# A helical minibinder against the chaperone Skp

A tyrosine on one of the target's helices marked this site, lying among hydrophobic side chains with charged residues nearby. The target was the molecular chaperone Skp from Spirochaetaceae, possibly a single domain of it. All structures and effects on binding here were computed, so they are plausible estimates rather than measurements.

Target sequence: MKLVGLIALLLFGTTFSGWSEQLTTVGVVDTESIYLSYFSDSAAVRQLEALRNEIQSELDSHAAELRRLQEQKLSAESQGNESLALRLDEEIFQKAQFIRDFQRVKTQQLEQRQRSLSQSDDFLRRLQEAIRLEAESSGFTIIIDAKSQGLQWWSREVDITNKVLDRLR

Starting binder: SDAERAREARRLFREFRRLRRELHRAYRHLWRVVFGGGDDNDPEAGAEAKHAFFRIFIRMLAVLRRYKEVKAAA

The 74-residue binder lay against the target with two helices, and its Y27, F53 and F54 surrounded that tyrosine, Y35. Each design was built on and compared with the reference, meaning the best design up to that point.

## Y27K

Binder Y27, in the first helix, hydrogen-bonded to target T31 and rested against T31, E32 and Y35. With lysine there, predicted affinity was far lower than the starting design's. K27 kept the hydrogen bond and formed a salt bridge with target D145, but lost the packing, which suggested that the ring mattered more than an added ion pair.

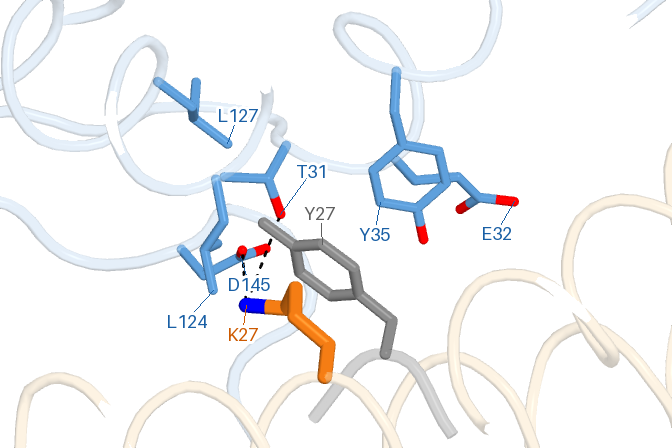
Y27K near target T31, E32, Y35 and D145, with the old side chain gray, the new one orange and target residues blue. Here and below, any dashes link polar atoms that lie close in one sampled model; the discussion ignores those that don't recur across predictions.

## A62L

Binder A62, in the second helix, touched target R52. By the model's reckoning, A62L was a much weaker binder than the reference. Leucine reached no new partner, and the salt bridge between binder R20 and target E32 disappeared. The extra bulk may have disturbed how the binder sat.

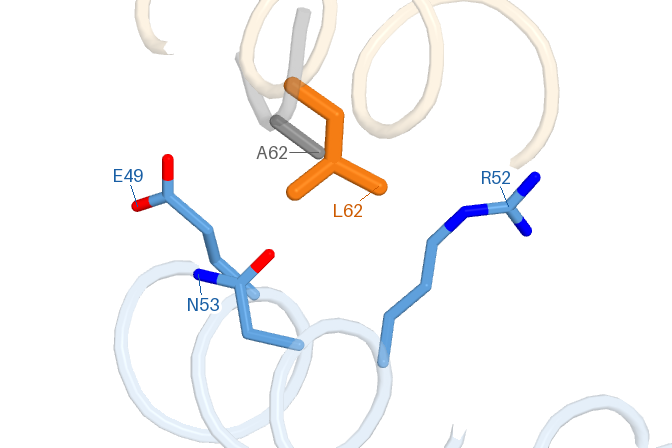
A62L beside target E49, R52 and N53.

## K50R

Binder K50, in the second helix, hydrogen-bonded to the backbone of target S118 and D121 and leaned on S118. The K50R variant was predicted to associate more readily and became the reference. Arginine kept the backbone bonds without the packing on S118. Its broad guanidinium group may have suited the backbone carbonyls better, though no new contact explained the gain.

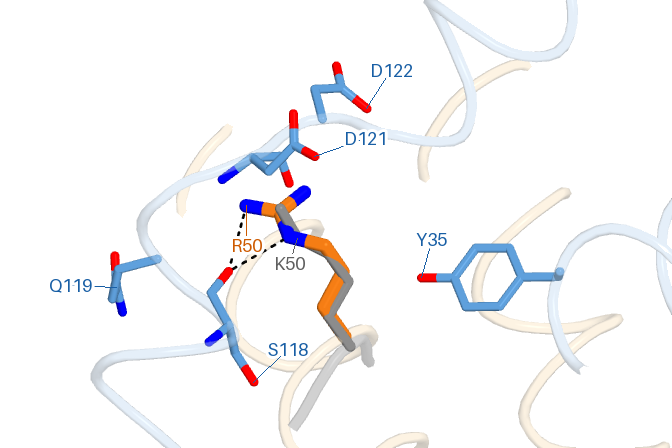
K50R beside target S118, Q119, D121 and D122.

## A62R

This substitution put a long, charged side chain where binder A62 met target R52. Once it was made, the modelled grip was far looser than the reference's. R62 formed a salt bridge with target E49 but also brought positive charge close to R52. Repulsion may have contributed, but since leucine also fared badly, size was the likelier shared cause.

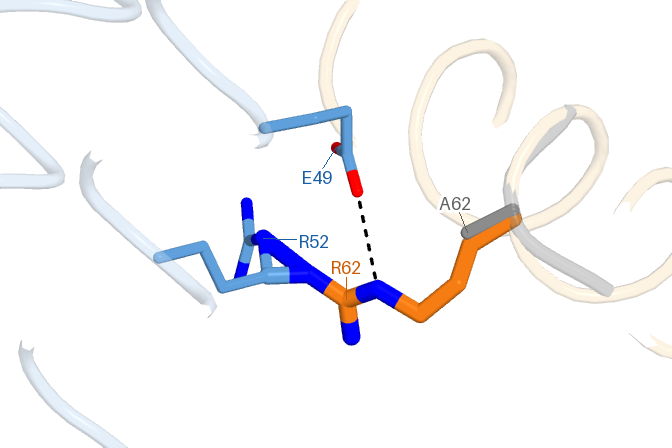
A62R near target E49 and R52, with the old binder laid onto the new pose.

## H51Y

Binder H51, in the second helix, hydrogen-bonded to target E111, lay against Q114 and R115, and made a backbone hydrogen bond with S118. H51Y behaved in the predictions as roughly equivalent to the reference and was not kept. Tyrosine preserved everything except the bond to E111, which therefore appeared dispensable.

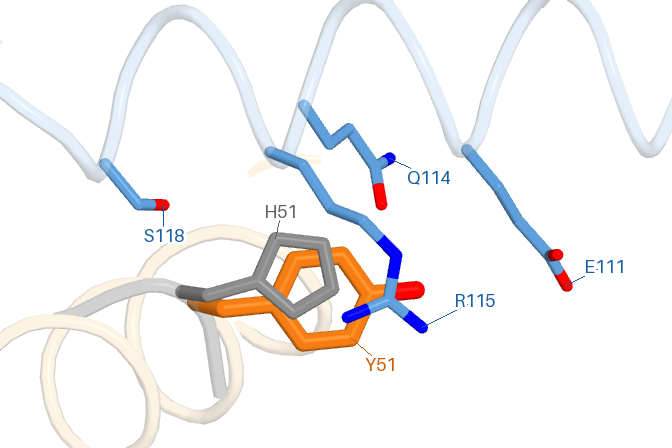
H51Y among target E111, Q114, R115 and S118.

## L30P

Binder L30, in the first helix, nestled against target Y35 and L124. With proline in its place, the binder was expected to bind much less strongly. The variant could not be placed on the target with confidence. Proline lacks the amide hydrogen that a helix needs and probably distorted this central stretch.

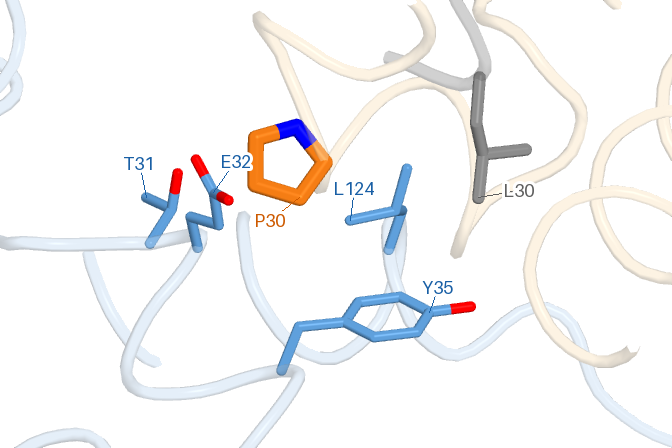
L30P near target T31, E32, Y35 and L124, with the variant laid onto the earlier design's pose.

## A62L again

Leucine once more replaced binder A62 opposite target R52, now alongside R50. Predicted affinity fell below that of the reference. L62 still touched only R52, while binder R59 lost its contact with that residue, as it had with the earlier leucine. This again pointed to crowding.

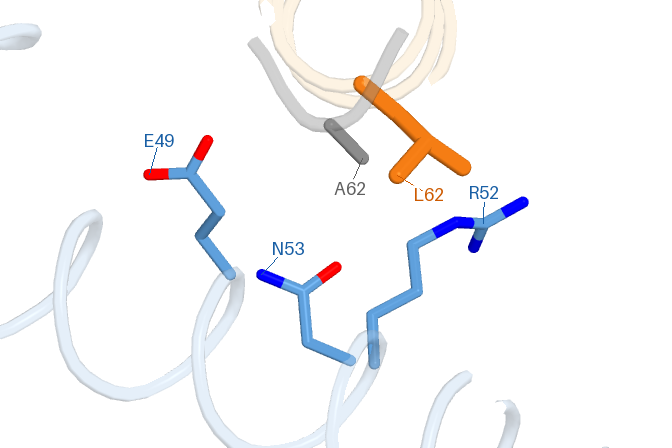
A62L facing target E49, R52 and N53.

## L61I

Binder L61, in the second helix, rested on target E49. The model judged L61I a weaker binder than the reference. Isoleucine touched the same residue, so the contacts did not explain the loss. Branching next to the backbone may have fitted the space or the helix less well.

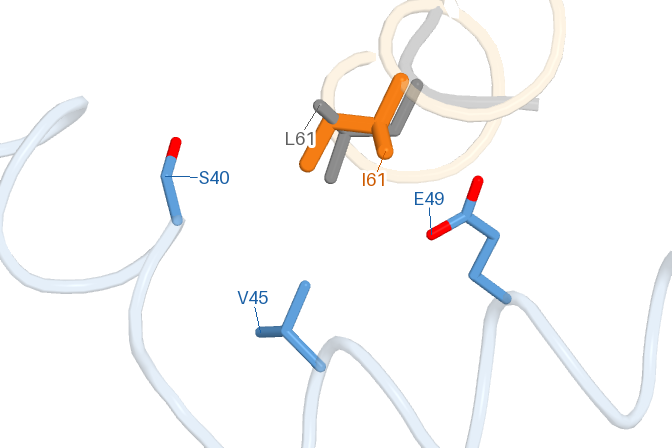
L61I near target S40, V45 and E49.

## L30R

Arginine replaced binder L30 between target Y35 and L124. The variant was predicted to associate far less readily than the reference. R30 kept both contacts and added a hydrogen bond to Y35 and a salt bridge with D121, but binder F53 and F54 lost contact with target L36 and Y35, respectively. The polar bonds probably could not repay the cost of putting a charge in a hydrophobic patch.

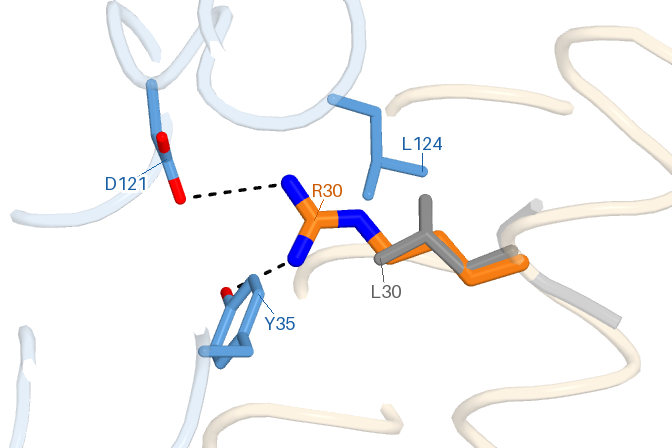
L30R among target Y35, D121 and L124.

## H51Y, V63P and A74L

Of the binder residues changed here, H51 touched target E111, Q114, R115 and S118, while V63 in the second helix and A74 at the chain's end had no lasting target contact. With all three substituted, the computed grip was looser than the reference's. Y51 kept its packing on Q114 and R115 but neither hydrogen bond. Because H51Y alone had been neutral, a helix-breaking proline at 63 was the natural suspect, though its effect was not isolated.

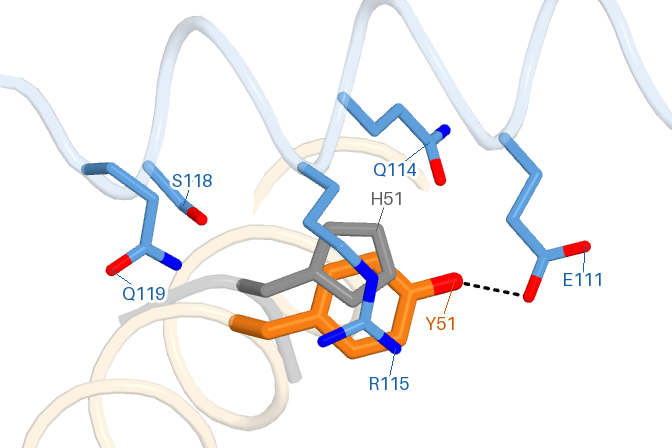
H51Y beside target E111, Q114, R115, S118 and Q119.

## F35M

Binder F35, in the first helix, lay across target L124, R125 and Q128. F35M performed about as well as the reference in the model and was not adopted. Methionine reached the same residues, so a flexible hydrophobic chain could apparently stand in for the ring.

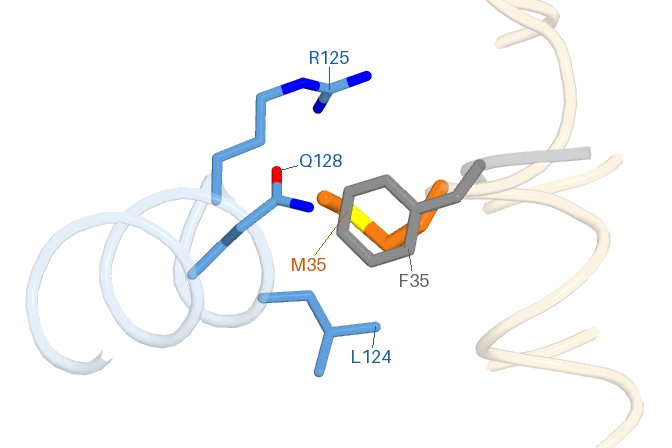
F35M against target L124, R125 and Q128.

## H24Y

Binder H24, in the first helix, touched and hydrogen-bonded to target E32. Changing it to tyrosine was expected to make the binder attach less strongly. Y24 lay against E32 and K147 without the hydrogen bond. The longer ring may have been poorly placed to serve as a polar partner.

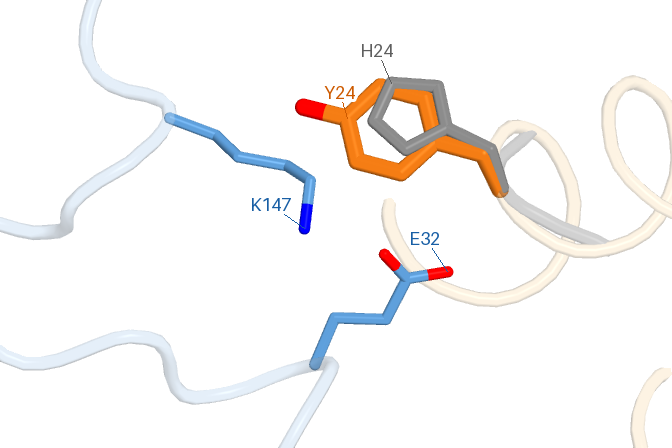
H24Y beside target E32 and K147.

## L61A

This substitution shortened binder L61 where it met target E49. Computed affinity was lower than the reference's. Alanine still touched E49 but presumably covered less surface. Together with L61I, this suggested that both the size and the shape of leucine mattered.

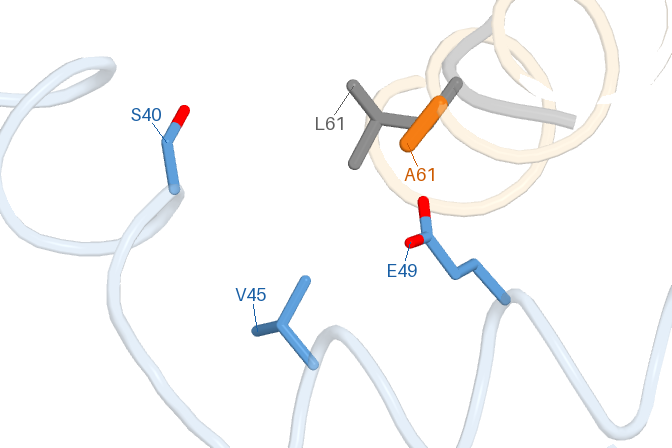
L61A near target S40, V45 and E49.

## F54L

Binder F54, in the second helix, sat among target Y35, F39 and L117. By the model's estimate, F54L was about as good a binder as the reference, which stayed unchanged. Leucine left Y35, kept F39 and L117, and reached V45, L48 and Q114. This hydrophobic pocket seemed able to accept either shape.

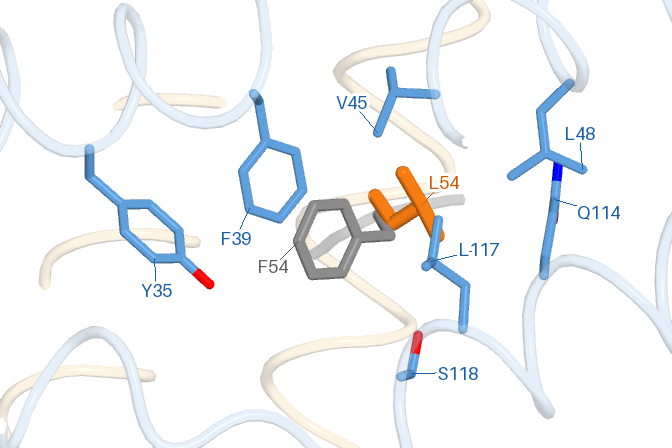
F54L among target Y35, F39, V45, L48, Q114, L117 and S118.

## R59Q

Binder R59, in the second helix, lay against target R52, placing like charges together. R59Q was predicted to associate about as readily as the reference and was not carried forward. Glutamine kept the contact without the charge, so the repulsion had probably cost little.

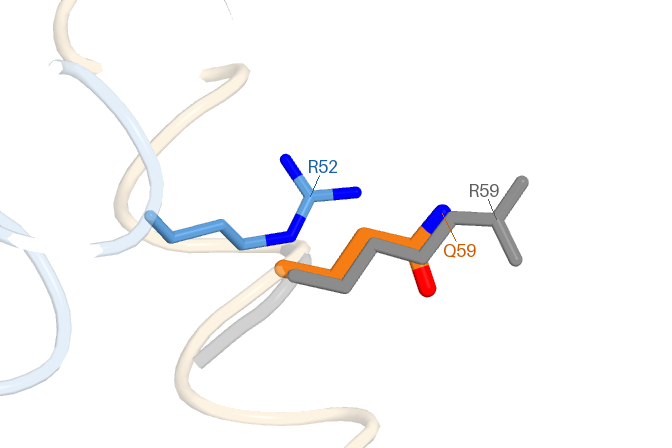
R59Q next to target R52.

## L30W, R50L and H51S

In the reference, binder L30 touched target Y35 and L124, R50 bonded to the backbone of S118 and D121, and H51 contacted E111, Q114, R115 and S118. Once all three were replaced, the binder was predicted to grip more tightly, and this design became the reference.

W30 left Y35 and lay against target F39, F123 and L124. L50 rested on S118 and D121 in place of hydrogen bonding, while S51 kept only the Q114 contact and the backbone bond to S118. Binder H24 also switched its hydrogen bond from target E32 to Y35. Fuller hydrophobic packing was a plausible reason for the gain, but no single substitution could be credited.

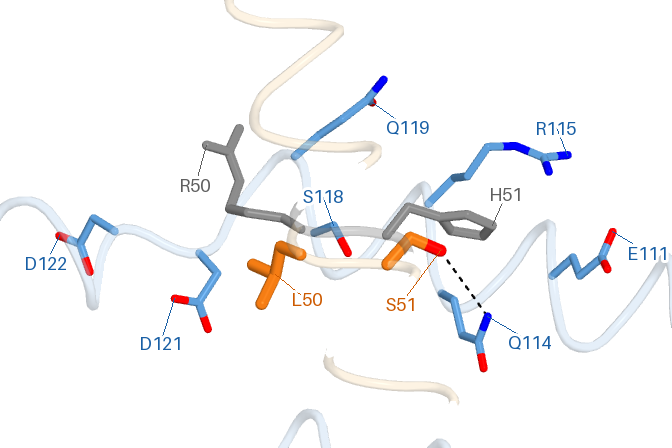
R50L and H51S near target E111, Q114, R115, S118, Q119, D121 and D122.

## I58D

Binder I58, in the second helix, fitted against target L48, R52 and L110. In the predictions, I58D behaved as a compromised binder relative to the reference. Aspartate formed a salt bridge with R52 but lost both leucines, and the binder took a different pose. The ion pair apparently could not replace the hydrophobic contact.

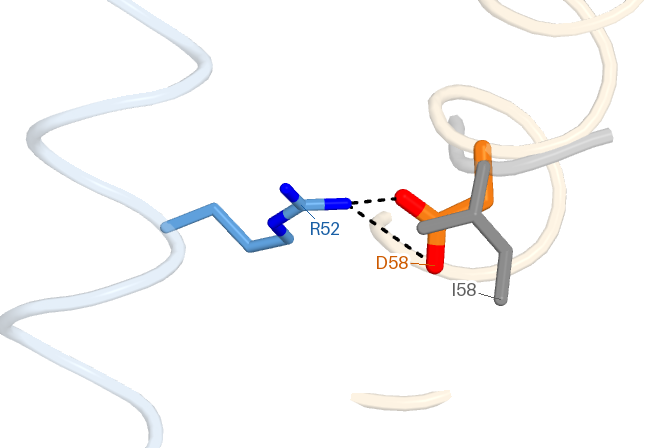
I58D beside target R52, with the old binder laid onto the new pose.

## The resulting design

The best design overall carried L30W, K50L (by way of arginine) and H51S relative to the start. It was predicted to bind far better than the starting design, and its interface was modelled with confidence.

Final binder: SDAERAREARRLFREFRRLRRELHRAYRHWWRVVFGGGDDNDPEAGAEALSAFFRIFIRMLAVLRRYKEVKAAA

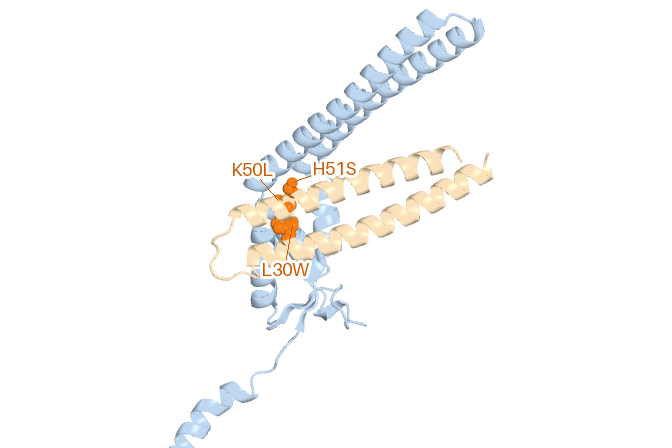
The whole final complex, with the target pale blue, the binder pale orange and side chains that differ from the start as orange spheres.

## What the target wanted

The predictions favored a broad hydrophobic face. On the binder's first helix, this meant tyrosine at 27 against target T31 and Y35, and a large nonpolar residue at 30, with W31, V34 and F35 also covering target L124. On the second helix, F53, F54 and F57 gathered around target F39, with isoleucine favored at 58 and leucine at 61. Binder W31, V34, F53 and F57 were never varied, so their importance rested on contacts alone.

Among the binder's polar residues, histidine was preferred to tyrosine at 24, and R20 and R65 paired with target E32 and E49 in the final model. Binder position 50 did better with arginine than lysine, and took leucine in combination with W30 and S51. Methionine at 35, tyrosine at 51, leucine at 54 and glutamine at 59 were each tolerated.

The predictions argued against proline within the binder's helices, bulky replacements for alanine at 62, and charged residues at 27, 30 or 58, even when those charges made new salt bridges with the target.